# Refining a nanobody against Lsr2

The starting design is a nanobody modelled against an Lsr2 family protein from Mycobacteriaceae. It sits along an aspartate-rich loop near the target's N-terminus, with CDR3 also reaching a neighboring strand.

Target sequence: MGKIVTIDYIDDLDGVPIDEKDVDTVEFSYRGEDYTLVLTTKNGAQFNKDIARYIKAAKKAKADEGRPARRPVRTRKAAEAKATPKRKVSARRARKVSGPERNQAIREWARANGHNVSERGRISTEIIAAYEAAN

Starting nanobody: QVQLVESGGGLVQAGGTLKLSCAASGSDLPFHLMAWYRQAPGKQRELVASILSTGVIYYADSVKGRFTISKDNAENTLYLRMNSLKPEDTAVYYCKAYIRIGLGLIGYWGQGTQVTVSS

In silico complex, binder last:
């Protein structure tokens, strides 16, 4: 029987412990690099406030570039509304959502290496640590 | 494989000073956070202070202004300088080091060092 290991969550900005159900994850790209922050609900809300004016301006600039065509609600044309956005960026963002996909890779590795792991739910941190050490 | 070894505890009079050390070894990954916890008899273990790899420091209200956490990255050693000690600071003090795994952290505990503050 292996050790029971728990996963702790801690705010990346101030080091305050977070209950798992209260974790606010913020993902963003800046100047071509992807970042992820694990935050308290309070710090997540503050991040939203701090970035709001830039998001507003960026949305306005994007709308002006795509011209003032009133958008049909039933057709979302990501490529049409974005003169410069590449499909790679959108696909890259979808591929960069790593949490669930990483967990699945860990489960597959664990099964291949003889560890008991559930198909759902938490992955033991002992198994996660073994995966990280081996990869 | 991760090992944390605390030292520097002992018996001290109220108002005194102690400096705790925690030597960390055995990890190929950097520690995302290191922390001091304490547990008084019959009480739950509580966070005293922590330091993120970014240098950001947290103190519990009960020790703020009296305790100073610091880290020597070259020696991979965590410190806690405790000034103006009170009898209520009496506890076993534990070092904890965290490695980030995905969105969460795995923590490793030291064995603890006893601090006793007498009146």
């Amino acid at each position: 029987m292996g050790k029971i290991v728990t996963i702790d969550y801690i705010d990346d900005l101030d080091g305050v412990p977070i209950d798992e159900k209260d974790v606010d994850t913020v993902e963003f790209s800046y100047r071509g690099e992807d970042y992820t922050l694990v935050l308290t609900t309070k710090n997540g809300a503050q991040f939203n406030k701090d970035i709001a004016r830039y998001i507003k301006a960026a949305k306005k600039a994007k709308a002006d570039e795509g011209r003032p065509a009133r958008r049909p609600v039933r057709t979302r044309k990501a490529a049409e509304a974005k003169a410069t956005p590449k499909r790679k960026v959108s696909a890259r963002r979808a591929r960069k959502v790593s949490g669930p996909e990483r967990n699945q890779a860990i489960r597959e590795w664990a099964r291949a290496n003889g560890h008991n792991v559930s198909e759902r739910g938490r992955i033991s941190t002992e198994i996660i640590a073994a995966y990280e050490a081996a990869n | 494989q991760v090992q944390l070894v605390e030292s520097g505890g002992g018996l001290v009079q109220a108002g005194g000073t102690l400096k705790l050390s925690c030597a960390a070894s055995g990890s190929d990954l950097p520690f995302h956070l290191m922390a001091w916890y304490r547990q008084a008899p019959g009480k739950q273990r509580e966070l005293v202070a922590s330091i993120l790899s970014t240098g950001v420091i947290y103190y519990a209200d009960s020790v703020k202004g009296r305790f100073t956490i610091s880290k020597d990255n070259a020696e991979n050693t965590l410190y806690l300088r405790m000034n103006s000690l009170k009898p209520e600071d009496t506890a076993v003090y534990y070092c904890k080091a965290y490695i980030r795994i995905g969105l969460g952290l795995i923590g490793y505990w030291g064995q603890g060092t006893q601090v006793t503050v007498s009146s």

Residues are numbered sequentially along each chain, without an antibody scheme. All structures and binding effects here are computed, and none has been measured.

The binder's K96 and R100 form salt bridges with target D8 and D12, respectively, and its Y98 and H32 add hydrogen bonds to those same acids. Binder L33, Y98 and L105 gather around target I10, while CDR2 and framework residue L47 cover the target from D14 to P17. Each step mutates the baseline, the best design so far, and only mutations from a step that improves on it are carried forward.

## The CDR3 tip and the edge of CDR2

Step 1 combines L103V and G104N. In the baseline, L103 rests against target V38, and G104 grazes target I7, D8 and Y9. In this variant, predicted recognition of the target is about the same, so the starting design stays.

The pose shifts, with V103 still on target V38. N104 meets target I7 and hydrogen-bonds to target Y9, and R100 gains a bond to the backbone of target T36. Extra contacts need not add up to a better design.

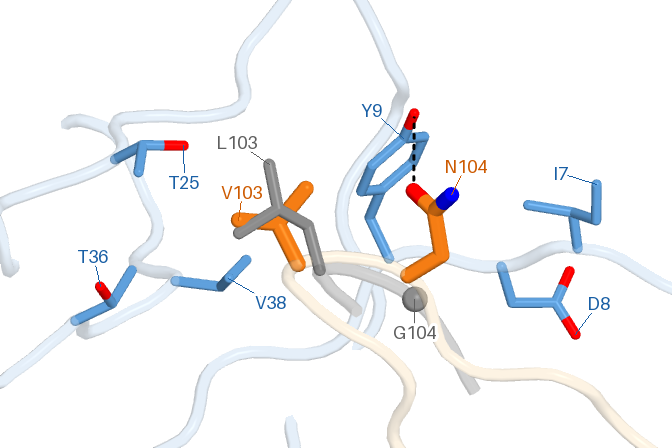
L103V and G104N, with old side chains in gray, new ones in orange, and target residues including I7, Y9 and V38 in blue. Each close-up shows one of several predicted models, with close polar atoms joined by dashes; some don't hold up in repeat predictions, and the text doesn't count them.

Step 2 makes Y58N in CDR2, replacing a tyrosine that leans on target V16. Predicted binding improves, and Y58N enters the baseline.

N58 only brushes target D14, G15 and V16, and the binder repositions. A smaller polar side chain may let CDR2 settle more comfortably against this turn, though no new bond explains the gain.

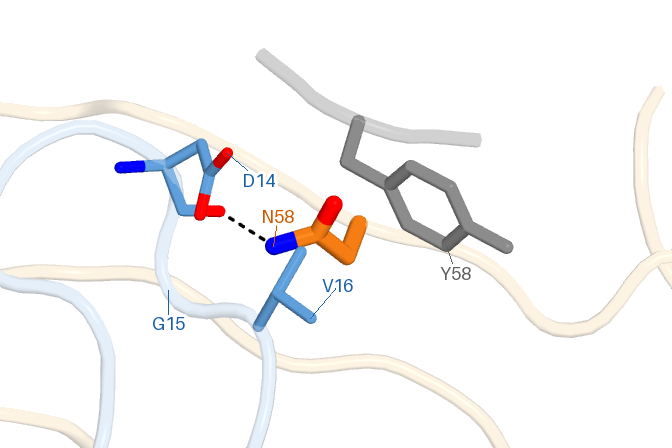
Y58N beside target D14, G15 and V16.

## Around target D12

Step 3 makes R100Y, changing the CDR3 arginine that forms a salt bridge with target D12. The computed result is a regression from the baseline.

Y100 hydrogen-bonds to the same aspartate in a shifted pose. A neutral hydroxyl is probably a poor substitute for a positive charge beside so acidic a loop.

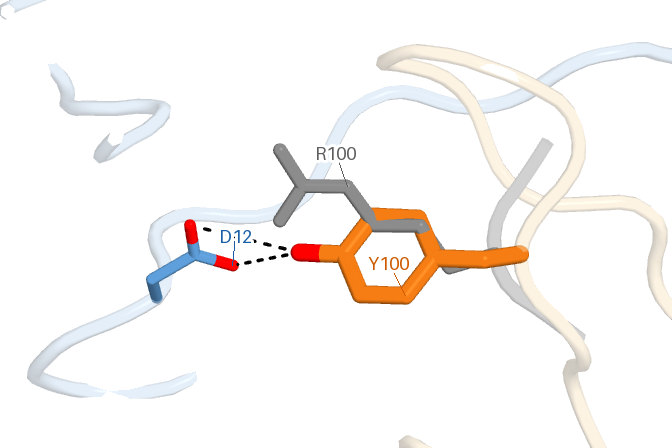
R100Y beside target D12, with the old binder laid onto the new pose.

Step 4 pairs N58Y, at the light contact with target D14 through V16, with R100L, at the salt bridge to target D12. Relative to the baseline, predicted binding deteriorates sharply.

No reliable pose emerges, so there are no new contacts to read. Undoing step 2 and removing a charge partner could both contribute.

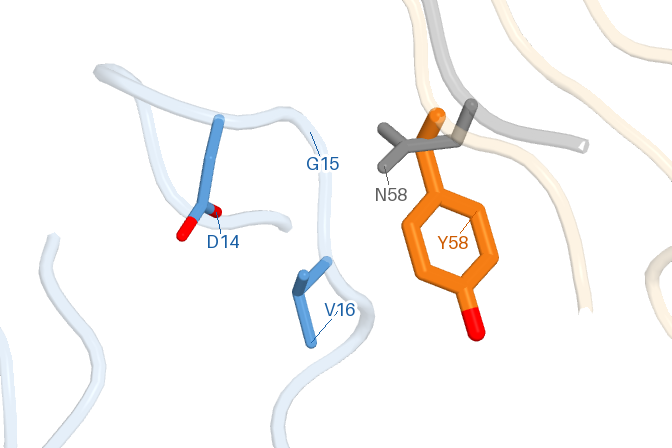
N58Y with target D14, G15 and V16.

Step 5 combines H32G and G107R. H32 in CDR1 hydrogen-bonds to target D12, and G107 in CDR3 just reaches target T6. The prediction is that this variant binds less tightly than the baseline.

Its placement is uncertain. Glycine cannot supply the histidine's side-chain bond, and arginine may be awkward to fit where there was no side chain, but the two effects cannot be separated.

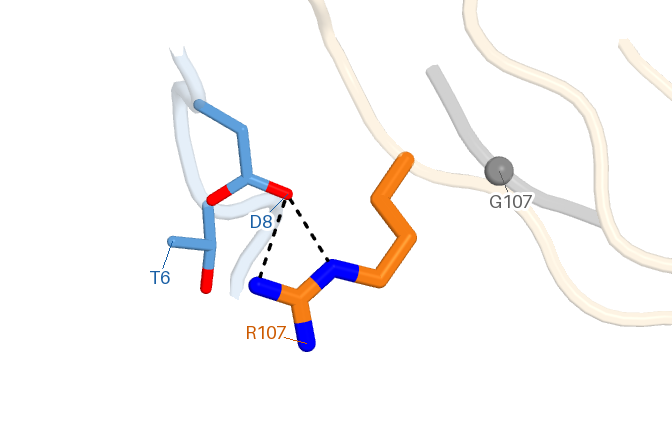
G107R with target T6 and D8.

## CDR2 and the contacts at target D8

Step 6 makes N58T, where the asparagine skims target D14, G15 and V16. The computed verdict on binding is neutral, and N58 stays.

T58 hydrogen-bonds to the backbone of target D14 without a clear benefit. This fits the idea that modest size and polarity matter more here than any particular bond.

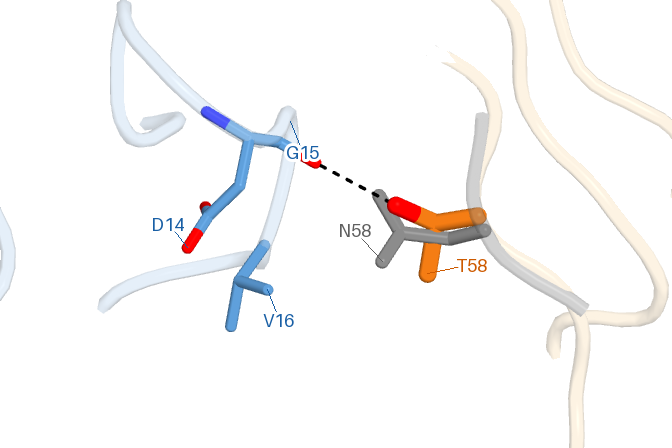
N58T beside target D14, G15 and V16.

Step 7 combines N58A, at that same light contact, with Y98V. The Y98 side chain in CDR3 lies against target D8 and hydrogen-bonds to it. In this variant, predicted recognition is far poorer.

The complex cannot be modelled with confidence. Valine lacks both the reach and the hydroxyl of tyrosine, a plausible cause, although N58A may share the blame.

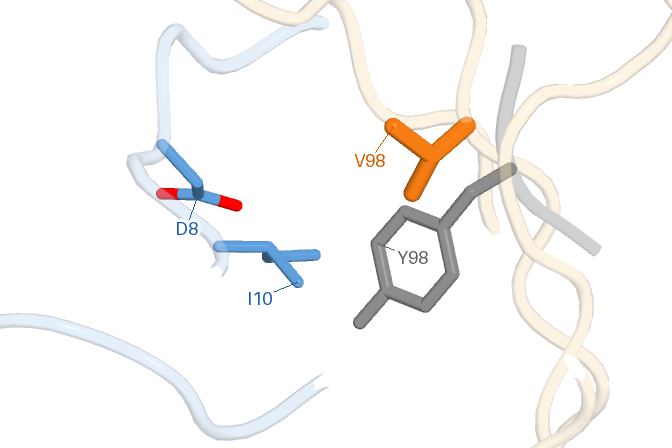
Y98V with target D8 and I10.

Step 8 pairs L52V with Y98I. L52 in CDR2 covers target D14 and G15, while Y98 engages target D8. Predicted binding worsens greatly.

There is no dependable pose to inspect. Both replacements are hydrophobic, but they are shorter and branch close to the backbone, so they may fail to fill the original spaces.

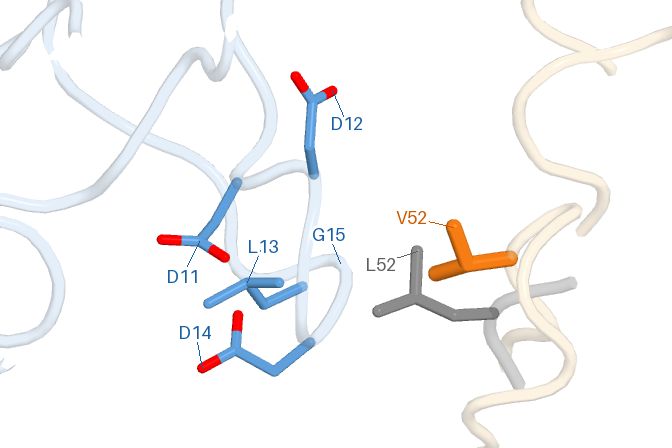
L52V with the target loop from D11 to G15.

Step 9 introduces N58D, at the glancing contact with target D14 through V16, and Y98K, at the ring beside target D8. The computed result is a large regression.

The binding geometry is again unresolved. D58 might be repelled by target D14, and lysine cannot reproduce a flat ring, even if its charge suits target D8. Y98 looks important, but each of these tests also changes a second position.

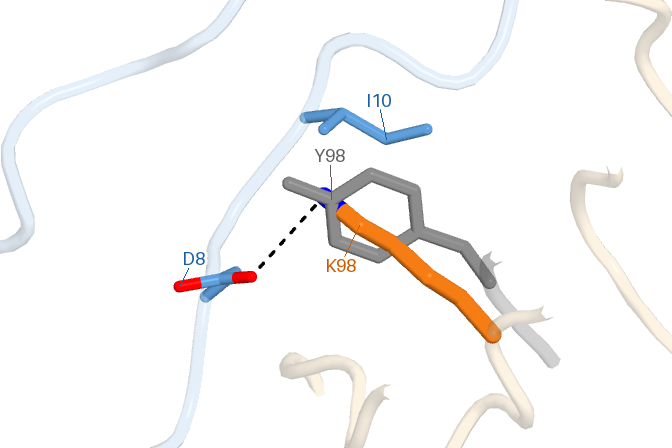
Y98K with target D8 and I10.

## Hydrophobic contacts along the strands and loop

Step 10 combines R100K and L103F. R100 pairs with target D12, and in the current baseline L103 touches target T25 and V38. Predicted binding deteriorates relative to that baseline.

K100 keeps the salt bridge, while F103 spreads over target T25, T36, V38 and G114 as the pose moves. The contacts do not explain the loss. Arginine's broader bonding geometry may matter, or the larger ring may displace the binder.

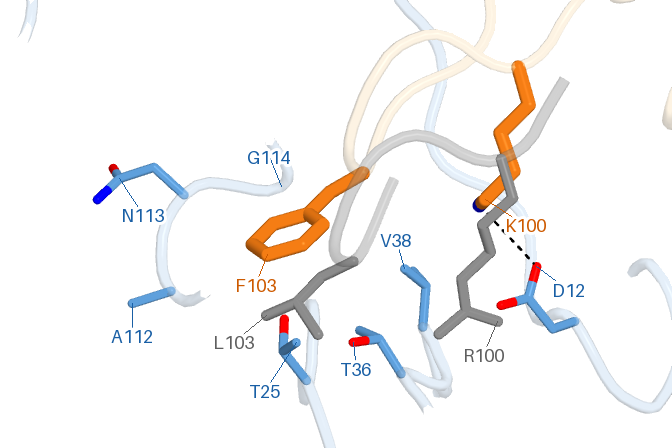
R100K and L103F with target residues including D12, T25, T36, V38 and G114.

Step 11 makes L52F, enlarging the side chain over target D14 and G15. Taken alone, this mutation is expected to make binding less tight.

F52 also reaches target D12, but the binder shifts. The hydrogen bonds from H32 to target D12 and from Y98 to target D8 disappear, as does the contact of V56 with target D14. The ring seems to gain local contact at the expense of the wider fit.

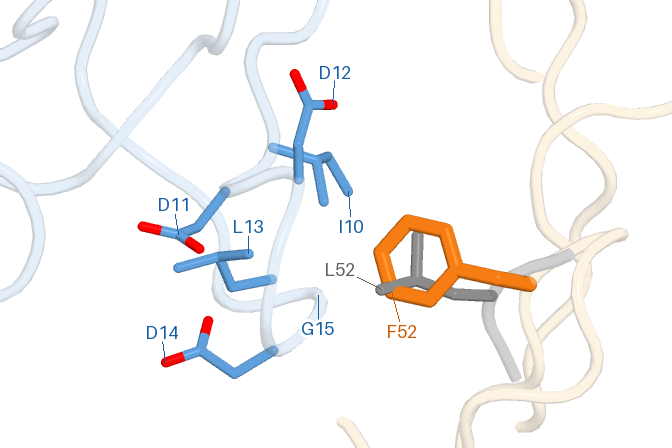
L52F beside the target loop from I10 to G15.

Step 12 pairs L52P, at the contact with target D14 and G15, with L105Q. L105 in CDR3 touches target I10 and shares a backbone-to-backbone hydrogen bond with target D8. The computed verdict is strongly unfavorable.

No trustworthy pose results. Proline may distort CDR2 by restricting its backbone, but the role of the glutamine is unknown.

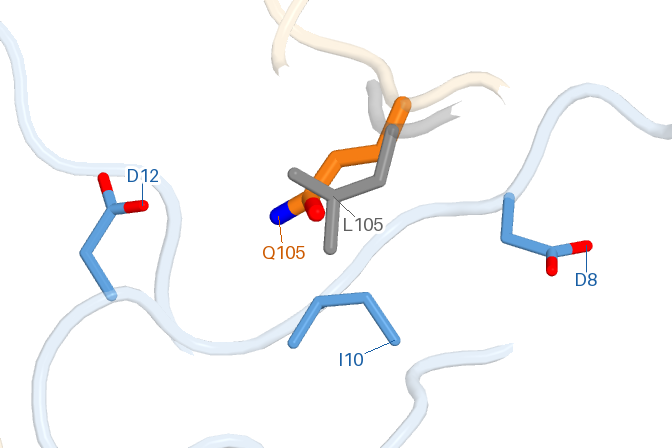
L105Q with target D8, I10 and D12.

Step 13 combines L33A in CDR1 with L105N. Both leucines lie against target I10, and L105 also makes the backbone bond to target D8. In this variant, predicted recognition is far better, and both mutations join the baseline.

A33 makes only faint contact with target I10. N105 keeps the backbone bond and adds another hydrogen bond to the backbone of target D8. In the shifted pose, S50 bonds to the backbone of target G15 and L52 reaches target D12 and L13, although Y98 loses its hydrogen bond to target D8. Less hydrophobic bulk may let the loop seat differently, and asparagine's short amide suits exposed backbone. Neither mutation can be credited alone.

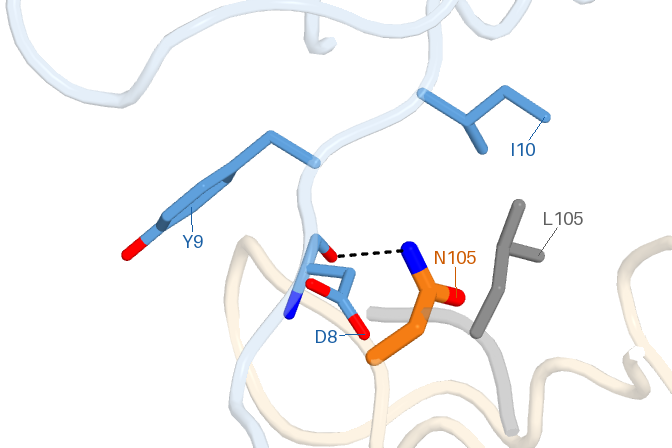
L105N beside target D8, Y9 and I10.

Step 14 makes S50R and L103V. S50 in CDR2 bonds to the backbone of target G15, and L103 sits against target T25 and V38. Modelled binding worsens.

R50 retains the bond and reaches target I10, while V103 touches target Y9 and V38. The pose changes, giving H32 and N58 new contacts but taking L47 off target P17 and L52 off target D12 and L13. L103V was also part of the neutral step 1, which casts suspicion on the bulky arginine, though the background differs.

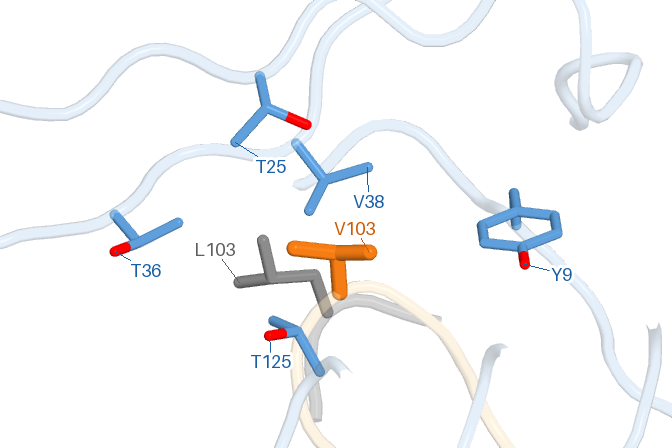
L103V with target residues including Y9, T25 and V38.

## CDR3 along target T6 to I10

Step 15 introduces F31P and G107P. F31 in CDR1 has no consistent target contact, and G107 lightly touches target T6 and D8. The computed result is an improvement, and both prolines are carried forward.

P107 nestles against target T6 and D8, while P31 still makes no lasting contact. A33 and L52 now press on target I10 and N58 on target G15, though L52 leaves target L13 and D14. P107 may help by adding surface and stiffening CDR3, but P31 could also act through the shape of CDR1.

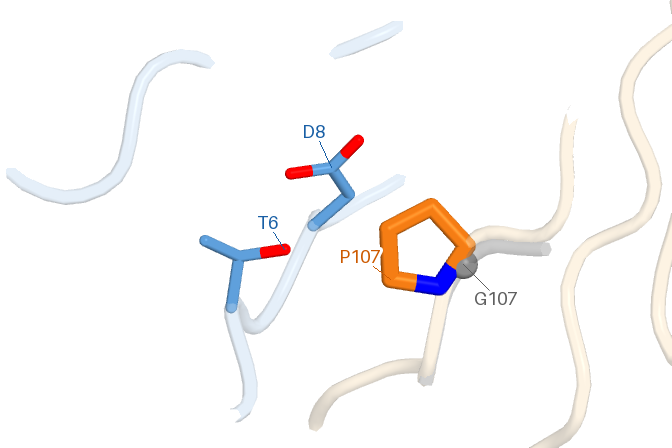
G107P beside target T6 and D8.

Step 16 combines K96S and N105T. K96 forms the salt bridge with target D8, and N105 bonds to that residue's backbone. Relative to the baseline, predicted binding deteriorates severely.

T105 preserves the backbone bonds, but S96 has no stable contact with the target. A33 and L52 lose their hold on target I10, and N58 on target G15. The missing charge pair is a likely contributor.

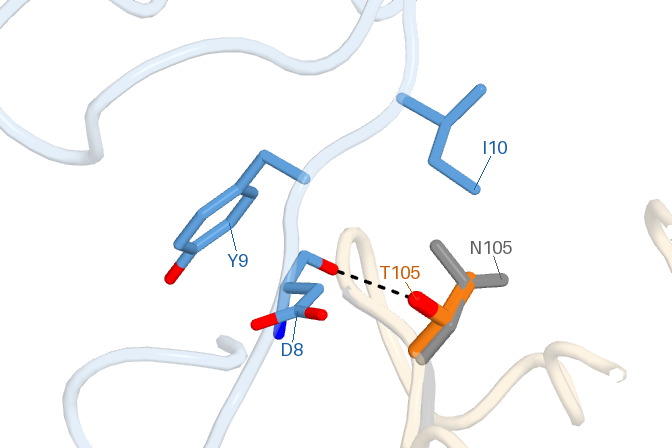
N105T with target D8, Y9 and I10, with the old binder laid onto the new pose.

Step 17 pairs V56I with G104L. V56 in CDR2 rests on target D14, and G104 grazes target I7, D8 and Y9. This variant is expected to bind far less tightly than the baseline.

I56 still meets target D14, L104 lies against target I7 and Y9, and L103 gains target T36. These contacts do not account for the drop. Leucine might strain the CDR3 turn in a way that asparagine did not in step 1, or isoleucine might crowd CDR2.

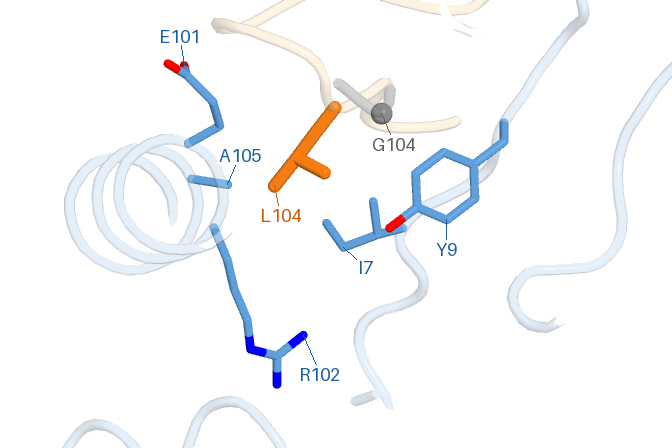
G104L with target residues including I7 and Y9, with the old binder laid onto the new pose.

Step 18 makes K96S by itself, replacing the salt-bridge partner of target D8. The computed verdict on binding is unfavorable.

S96 again makes no steady contact, and the same packing at target I10 and G15 is lost as in step 16. The lysine therefore seems to support the fit well beyond its own site. The drop is smaller than in step 16, suggesting that N105T carries its own cost there despite keeping its bonds.

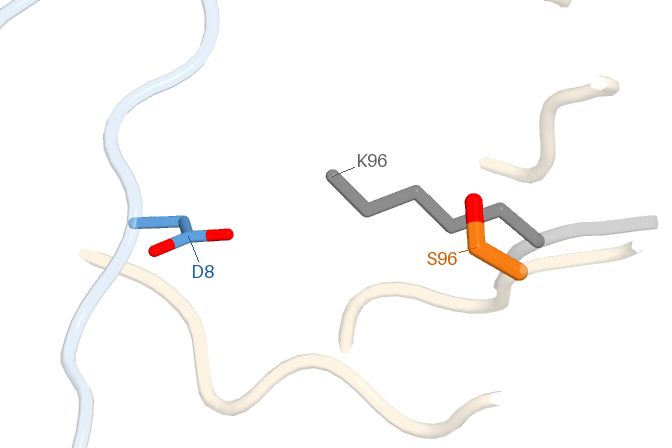
K96S beside target D8.

## The resulting interface

The best design is the one from step 15, carrying F31P, L33A, Y58N, L105N and G107P. It is predicted to bind far better than the start, and its interface is modelled with confidence.

Final nanobody: QVQLVESGGGLVQAGGTLKLSCAASGSDLPPHAMAWYRQAPGKQRELVASILSTGVINYADSVKGRFTISKDNAENTLYLRMNSLKPEDTAVYYCKAYIRIGLGNIPYWGQGTQVTVSS

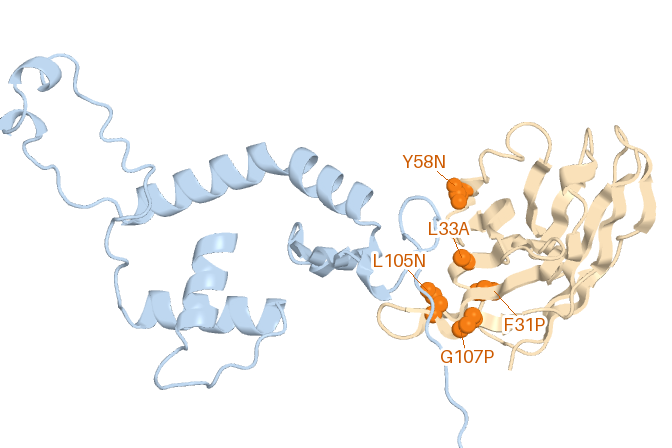
The final complex, with the target in pale blue, the binder in pale orange, and side chains that differ from the start as orange spheres.

The predictions favor positive partners for the target's acidic loop, with binder K96 facing target D8 and binder R100 facing target D12, supported by H32. They also favor keeping the binder's Y98 ring against target D8 and I10, though that evidence comes from paired mutations.

Around these anchors, the predictions prefer compact binder side chains: asparagine or threonine at 58, serine at 50 for the backbone of target G15, and leucine at 52. A33 and N105 are favored as a pair, placing a small group by target I10 and an amide by the backbone of target D8. P31 and P107 are likewise favored together, with only P107 in steady contact.

The changes to avoid, by these predictions, are removing either positive charge and adding bulk along CDR2. A larger side chain that gains contacts of its own can still worsen the modelled fit of the whole loop.